The target was a 4'-phosphopantetheinyl transferase from Dichomitus squalens: MGILGIGVDLLHVPRIVRLIDGKTADRFARRILSEKEHLAWNAIPLADHARRAKYLAVRWSIKEAAYKAVFPLRPTWKNFTYHSLSADGQRKPWLEYHSDAPGRNLGKIHASVSHDADYVYTTVLVEAP

The starting design was a 65-residue minibinder: GALEDFKEDLKMFIEVYKEFGDSPSAMEMFYRDDSDEAEAAYKKLSPKDRKKFKKMVENFKKAIQ

The predicted pose of the binder on its target:
């Protein structure tokens, strides 16, 4: 089993907050989120600004880390869905890859997200197919 | 219509550039022209509206250099 690559990203969450503070928030969310993720984001109460911003920040950061891990394959935002910890706590968070063409396969994806203060740190390691 | 949707996309692109323009990977990933939906929407534009859209994109690219 070989390693295709590793990617990391460090994101200052207020950068996302500033983007979604204006009239472009839903359009931004639709562009970076898979359909499943966008539905979940829309279910977060509008008044819960911090949770809505963090949801986007995590997914932006983990997908940028994934992009770096697999460069030069150049996946899109829609090629990934990030699944948080399962409700029963039995399945750790994981990053799902959606291939959009034959021959665009990845091996197993290992992903981790850490939070501290206003920062999100993400790491993605991808095995060879 | 389709031109109006592209105008709103451009406004979003400007805001994203303000925050993340110093990250080449983020910009390449965000502006990648690769979706069937985007291509289909673009093809629905009249030749005149396609020229308007390309000019708006060109002006955007110059503004962010």
């Amino acid at each position: 089993m070989g390693i295709l690559g590793i990617g990391v990203d460090l994101l200052h969450v207020p950068r996302i907050v500033r983007l979604i503070d204006g009239k472009t928030a839903d359009r931004f969310a639709r562009r970076i989120l898979s359909e499943k993720e966008h539905l979940a984001w829309n279910a977060i109460p509008l008044a819960d600004h911090a949770r809505r911003a963090k949801y986007l920040a995590v997914r932006w950061s983990i997908k940028e880390a994934a992009y770096k891990a697999v460069f030069p394959l150049r996946p899109t935002w829609k090629n990934f869905t990030y699944h948080s910890l399962s409700a029963d706590g039995q399945r750790k968070p994981w990053l799902e890859y959606h291939s959009d063409a034959p021959g665009r396969n990845l091996g197993k994806i290992h992903a981790s997200v850490s939070h501290d203060a206003d920062y999100v740190y993400t790491t993605v390691l991808v095995e060879a197919p | 219509g389709a031109l109006e949707d592209f105008k709103e996309d451009l406004k979003m692109f400007i805001e994203v550039y303000k925050e993340f323009g110093d990250s080449p990977s983020a910009m390449e990933m965000f502006y990648r022209d690769d979706s069937d939906e985007a291509e289909a929407a673009y093809k629905k534009l009249s030749p005149k509206d396609r020229k308007k859209f390309k000019k708006m994109v060109e002006n955007f690219k110059k503004a962010i250099q």

The site included a mostly hydrophobic patch of the target (Leu11, Ile16, Leu19, Phe28, Ile32, Trp60), bordered by Arg15, Arg18, Arg27 and Arg31. Beside it lay the target's Glu64, Tyr67, Trp77 and a loop carrying Arg74. The binder met this surface with its first two helices and the loop between them. Every structure and outcome here was computed, and none was measured. All swaps were in the binder, each variant built on the running best.

The predicted outcome of p.Phe20Met was essentially no change in binding, so it was not kept. In helix 1, Phe20 had rested against the target's Leu11, Arg15, Ile16, Leu19 and Trp60. Methionine lost Ile16 and Leu19, but a long, flexible hydrophobic chain apparently filled the space well enough.

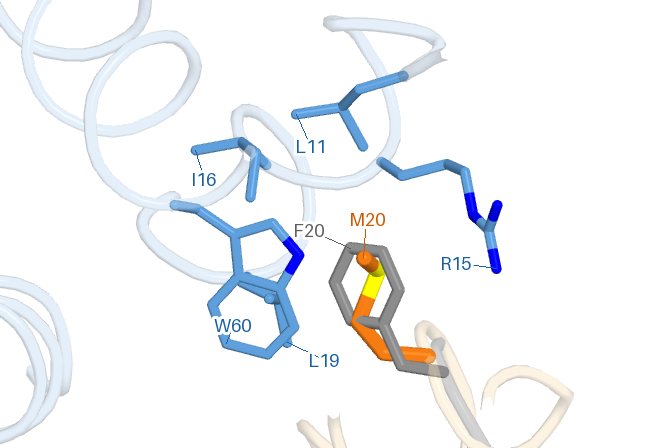
Binder swap p.Phe20Met beside target Leu11, Arg15, Ile16, Leu19 and Trp60, with the old side chain gray, the new one orange and target residues blue. The close-ups each come from a single predicted structure, whose polar contacts are dashed; only those that persist from model to model count as bonds in the text.

When it came to p.Ala41Lys, predicted binding got better, making this the running best. Neither residue at this helix 3 position touched the target steadily, so the contacts did not explain the gain.

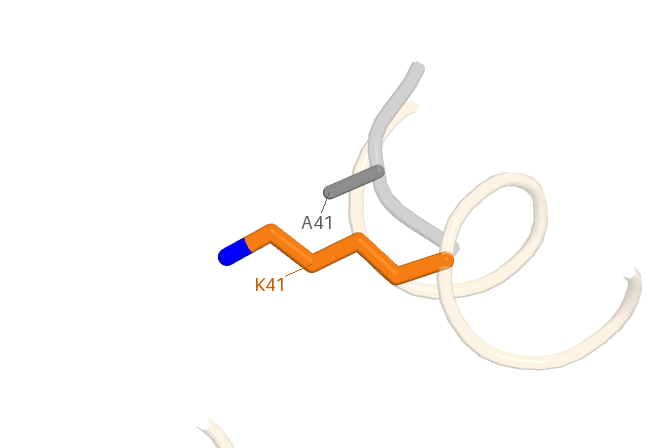
Binder swap p.Ala41Lys, with no target residue close enough to draw.

By the model's reckoning, p.Phe20Leu + p.Phe30Leu + p.Val57Ala bound about as well as the running best, which stayed. Leu20 lost the target's Leu11 and Leu19. Leu30, in helix 2, gave up the target's Phe28, Ile32 and Trp60 but kept Arg31 and Trp77. Position 57 was off the interface. New contacts elsewhere, including binder Asp33 against target Arg31, may have offset the smaller side chains.

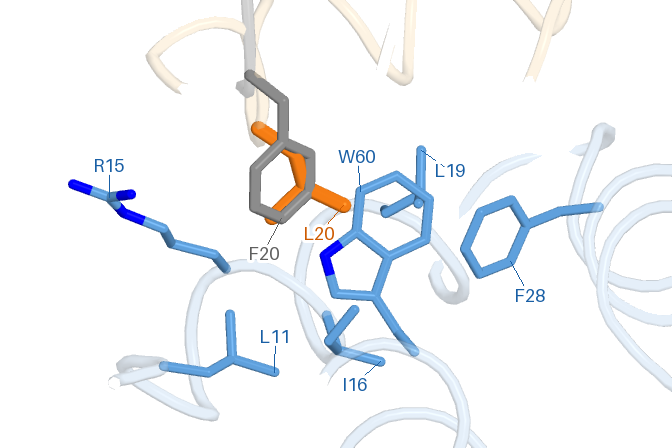
Binder swap p.Phe20Leu with target Leu11, Arg15, Ile16, Leu19, Phe28 and Trp60.

For p.Glu8Pro + p.Ala26Ser, predicted affinity declined sharply, and the variant was dropped. Glu8 had lain against target Arg27, and Ala26 against target Trp60. The variant could not be placed reliably, leaving its contacts unknown. Proline could have disrupted helix 1, or serine's hydroxyl could have suited the aromatic neighbor poorly.

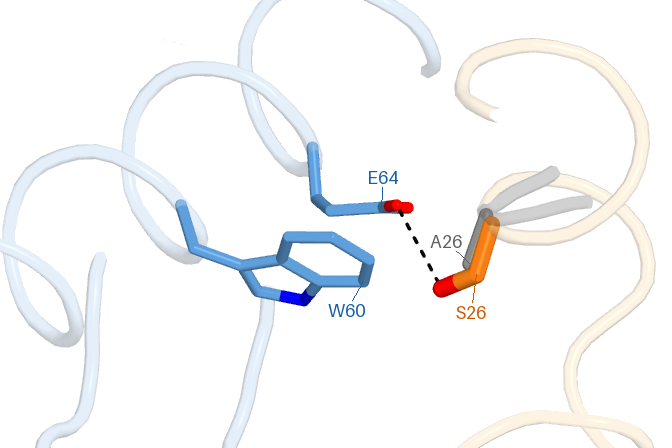
Binder swap p.Ala26Ser near target Trp60 and Glu64.

With p.Ala26Gly + p.Glu28Asp + p.Phe30Leu, predicted binding increased, and all three helix 2 swaps were carried forward. Asp28 kept glutamate's hydrogen bond to target Tyr67, packed against that residue and added a salt bridge to target Arg74. Gly26 only grazed the target, while Leu30 lost the ring's packing but held its backbone hydrogen bond to target Arg31. The shorter side chains may have let the helix settle differently, though no swap could be credited alone.

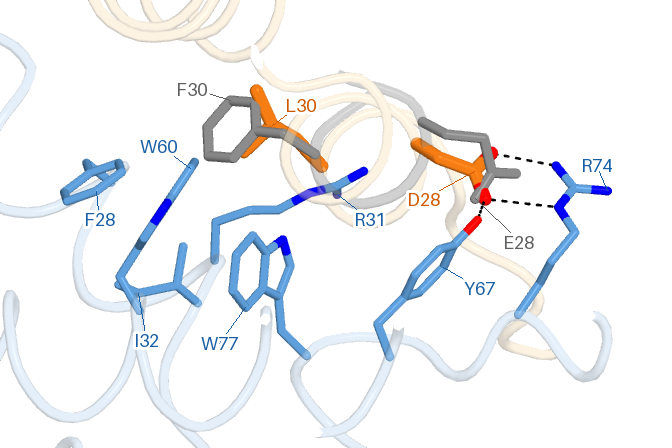
Binder swaps p.Phe30Leu and p.Glu28Asp with target Phe28, Arg31, Ile32, Trp60, Tyr67, Arg74 and Trp77.

Once p.Ile14Leu + p.Glu37Asp was made, the binder was expected to grip more tightly, and it became the running best. Neither position, one in helix 1 and one in a loop, contacted the target steadily before or after, so the cause was unclear.

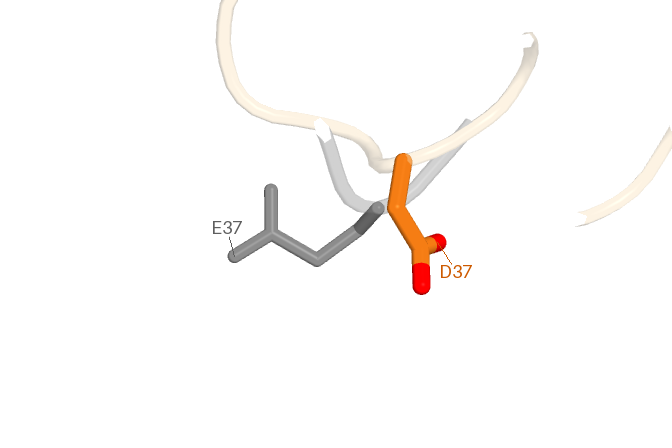
Binder swap p.Glu37Asp, with no target residue within drawing range.

The computed outcome of p.Lys7Arg + p.Lys11Glu was an improvement, and both helix 1 swaps were kept. Lys11 had just brushed target Thr24, whereas Glu11 packed against it, and binder Glu8 gained a salt bridge to target Arg27. Position 7 made no steady contact. Trading a positive charge for a negative one plausibly suited this basic rim, but that swap was not tested alone.

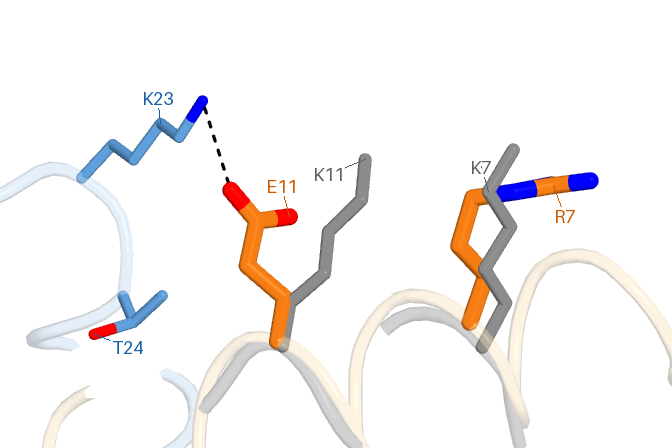
Binder swaps p.Lys11Glu and p.Lys7Arg near target Lys23 and Thr24.

As for p.Glu15Ala + p.Phe20Leu, predicted binding got worse, and the running best stood. Position 15, in helix 1, only skimmed the target's Leu19 and Thr24 with either residue. Leu20 again fell short of the target's Leu11 and Leu19, the more visible loss.

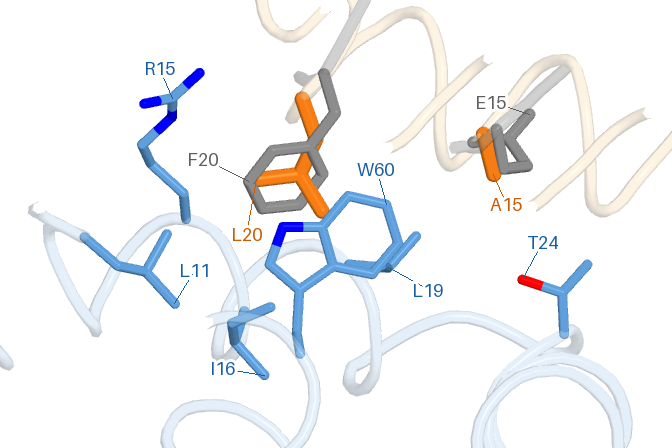
Binder swaps p.Phe20Leu and p.Glu15Ala with target Leu11, Arg15, Ile16, Leu19, Thr24 and Trp60.

The model rated p.Phe20Leu + p.Tyr42Phe a weaker binder than the running best, so it was set aside. Position 42, in helix 3, stayed off the target. Leu20 lost the same packing, and binder Asp33 lost its salt bridge to target Arg31, although new backbone hydrogen bonds formed. Leucine's shorter reach was a plausible cost, albeit one absorbed earlier alongside different swaps.

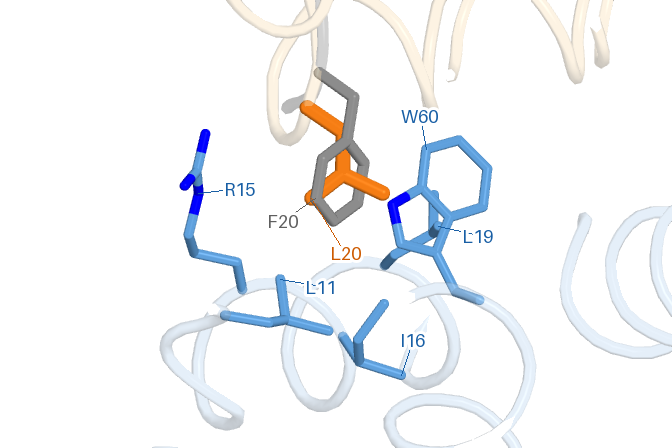
Binder swap p.Phe20Leu among target Leu11, Arg15, Ile16, Leu19 and Trp60.

For p.Val16Ala, computed affinity declined, and valine stayed. From helix 1, Val16 had touched the target's Leu19, Phe28 and Trp60, while alanine reached only Leu19. This single swap suggested that valine's branched side chain filled hydrophobic space that a methyl group could not.

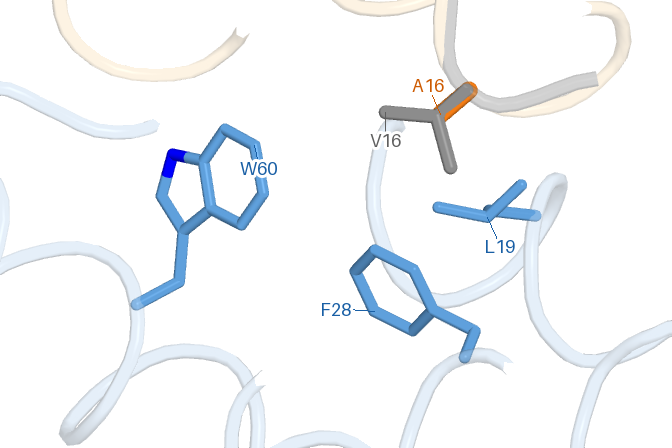
Binder swap p.Val16Ala facing target Leu19, Phe28 and Trp60.

The predicted change for p.Glu15Ala + p.Val16Ala was a decrease in binding, and neither swap was kept. Ala16 now had only glancing contact with target Leu19, and position 15 remained marginal. The result resembled p.Val16Ala alone, so the missing valine probably accounted for it.

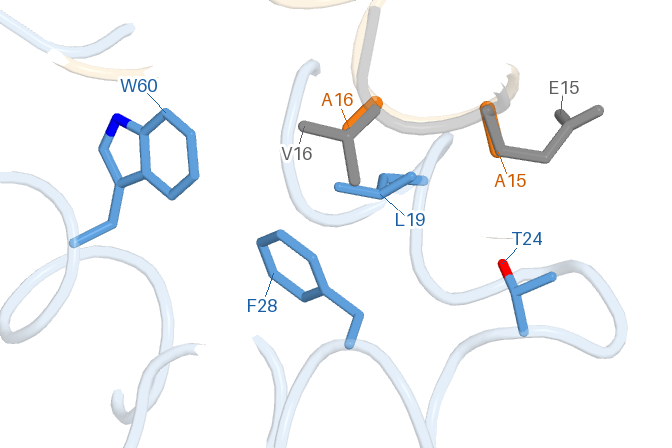
Binder swaps p.Val16Ala and p.Glu15Ala with target Leu19, Thr24, Phe28 and Trp60.

With p.Val16Ala + p.Phe20Leu + p.Ser25Gly in place, the expected grip was far looser, and the variant was discarded. Ala16 lost target Trp60, while Leu20 picked up target Phe28 but lost Leu11 and Leu19. Ser25, in helix 2, had hydrogen-bonded to target Glu64 and leaned on Tyr67; glycine offered only a backbone bond to Glu64. Both helices thus gave up packing, which probably compounded the damage.

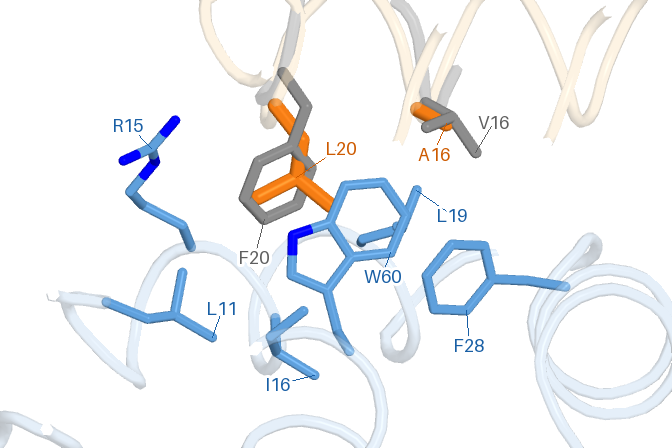
Binder swaps p.Phe20Leu and p.Val16Ala with target Leu11, Arg15, Ile16, Leu19, Phe28 and Trp60.

The modelled outcome of p.Val16Ala + p.Asn59Ala was a large loss, leaving the running best unchanged. Ala16 again reached only target Leu19, and binder Asp33 lost its salt bridge to target Arg31. Position 59, in helix 4, had no steady target contact, so any added cost from that swap was presumably indirect.

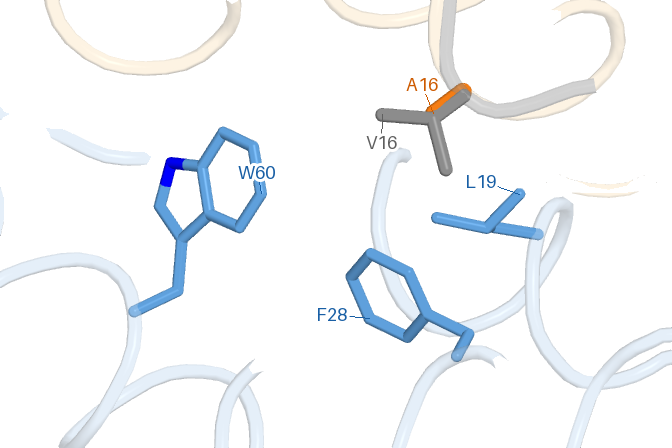
Binder swap p.Val16Ala beside target Leu19, Phe28 and Trp60.

In the case of p.Arg32Trp, predicted binding got much worse, and arginine was retained. Despite their like charges, this helix 2 residue had packed against target Arg74 and hydrogen-bonded to its backbone. Tryptophan made no steady contact, suggesting that a rigid ring could not replace arginine's long, flexible hydrogen-bond donor.

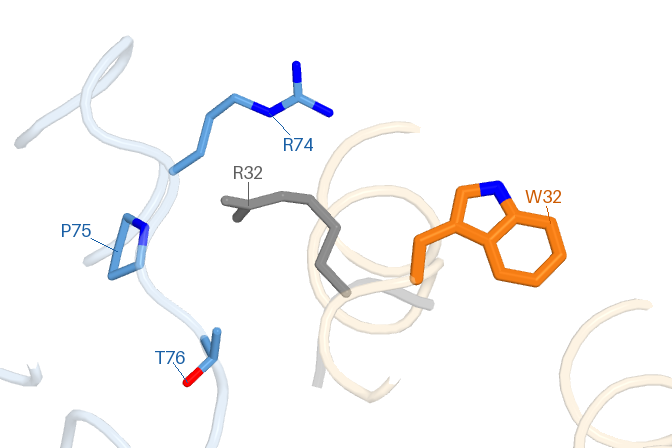
Binder swap p.Arg32Trp near target Arg74, Pro75 and Thr76.

By the model's estimate, p.Val16Ala + p.Phe20Leu was a far weaker binder than the running best, and it was not adopted. Ala16 lost target Trp60, and Leu20 traded the target's Leu11 and Leu19 for Phe28. The drop exceeded that for p.Val16Ala alone, so shrinking both neighbors probably left the patch underfilled. A large loss did not require the Ser25 swap.

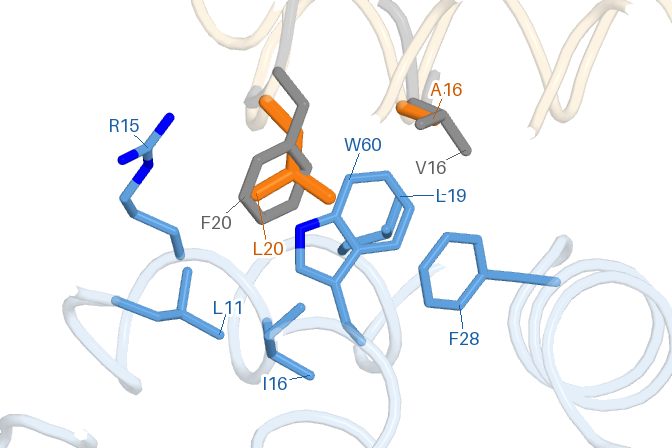
Binder swaps p.Phe20Leu and p.Val16Ala against target Leu11, Arg15, Ile16, Leu19, Phe28 and Trp60.

For p.Asp22Glu + p.Met29Leu, predicted affinity fell steeply, and the pair was rejected. Glu22, in the loop, preserved the salt bridge to target Arg15. Met29, in helix 2, had spanned the target's Lys63, Glu64, Tyr67, Thr76 and Trp77; leucine lost Lys63 and Glu64, though it gained a backbone hydrogen bond to Trp77. Lost reach was a plausible cause, but binder Phe20 also slipped off target Leu19, and the swaps were not separated.

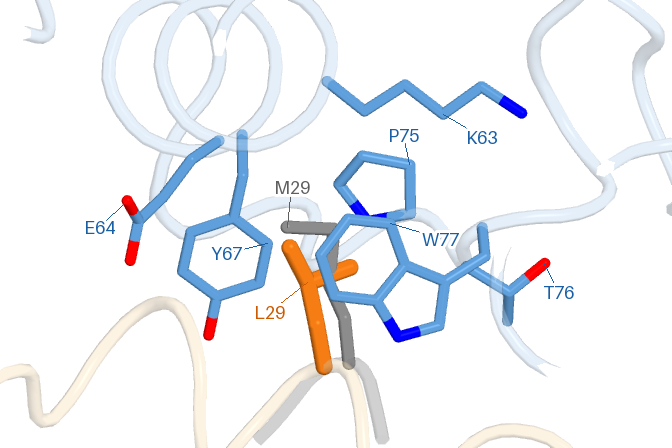
Binder swap p.Met29Leu with target Lys63, Glu64, Tyr67, Pro75, Thr76 and Trp77.

The best design overall carried p.Lys7Arg + p.Lys11Glu + p.Ile14Leu + p.Ala26Gly + p.Glu28Asp + p.Phe30Leu + p.Glu37Asp + p.Ala41Lys. It was predicted to bind far better than the start, with a confidently modelled interface.

Its sequence was: GALEDFREDLEMFLEVYKEFGDSPSGMDMLYRDDSDDAEAKYKKLSPKDRKKFKKMVENFKKAIQ

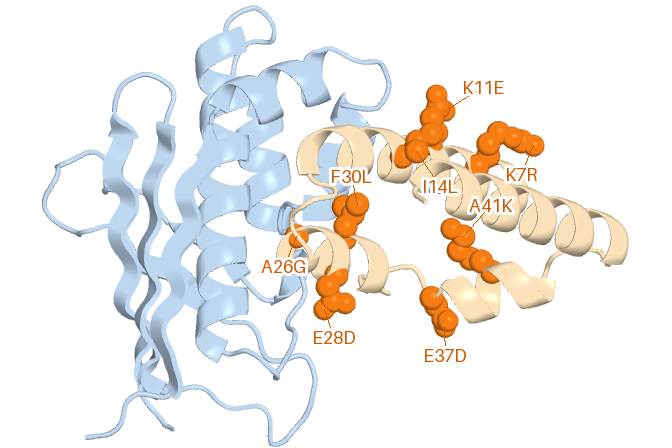
The whole final complex, with the target pale blue, the binder pale orange and side chains that differ from the start as orange spheres.

For this target, the predictions favored a well-filled hydrophobic patch, with binder Val16 and Phe20 supported by Met12. Methionine also served at position 20, and position 30 did not need a ring. In helix 2 they favored a very small residue at 26, a long flexible one at 29, and arginine at 32 to reach the backbone of target Arg74.

Around the edge, the favored design set acids against the target's arginines: binder Asp5, Glu8 and Asp9 with Arg27, Glu19 with Arg18, Asp22 with Arg15, Asp28 with Arg74, and Asp33 with Arg31. Binder Ser23 and Ser25 hydrogen-bonded to target Glu64, though none of these edge residues was tested singly. The predictions argued against alanine at 16, especially with leucine at 20, and against tryptophan at 32. Proline at 8 with serine at 26, and glutamate at 22 with leucine at 29, were disfavored as pairs.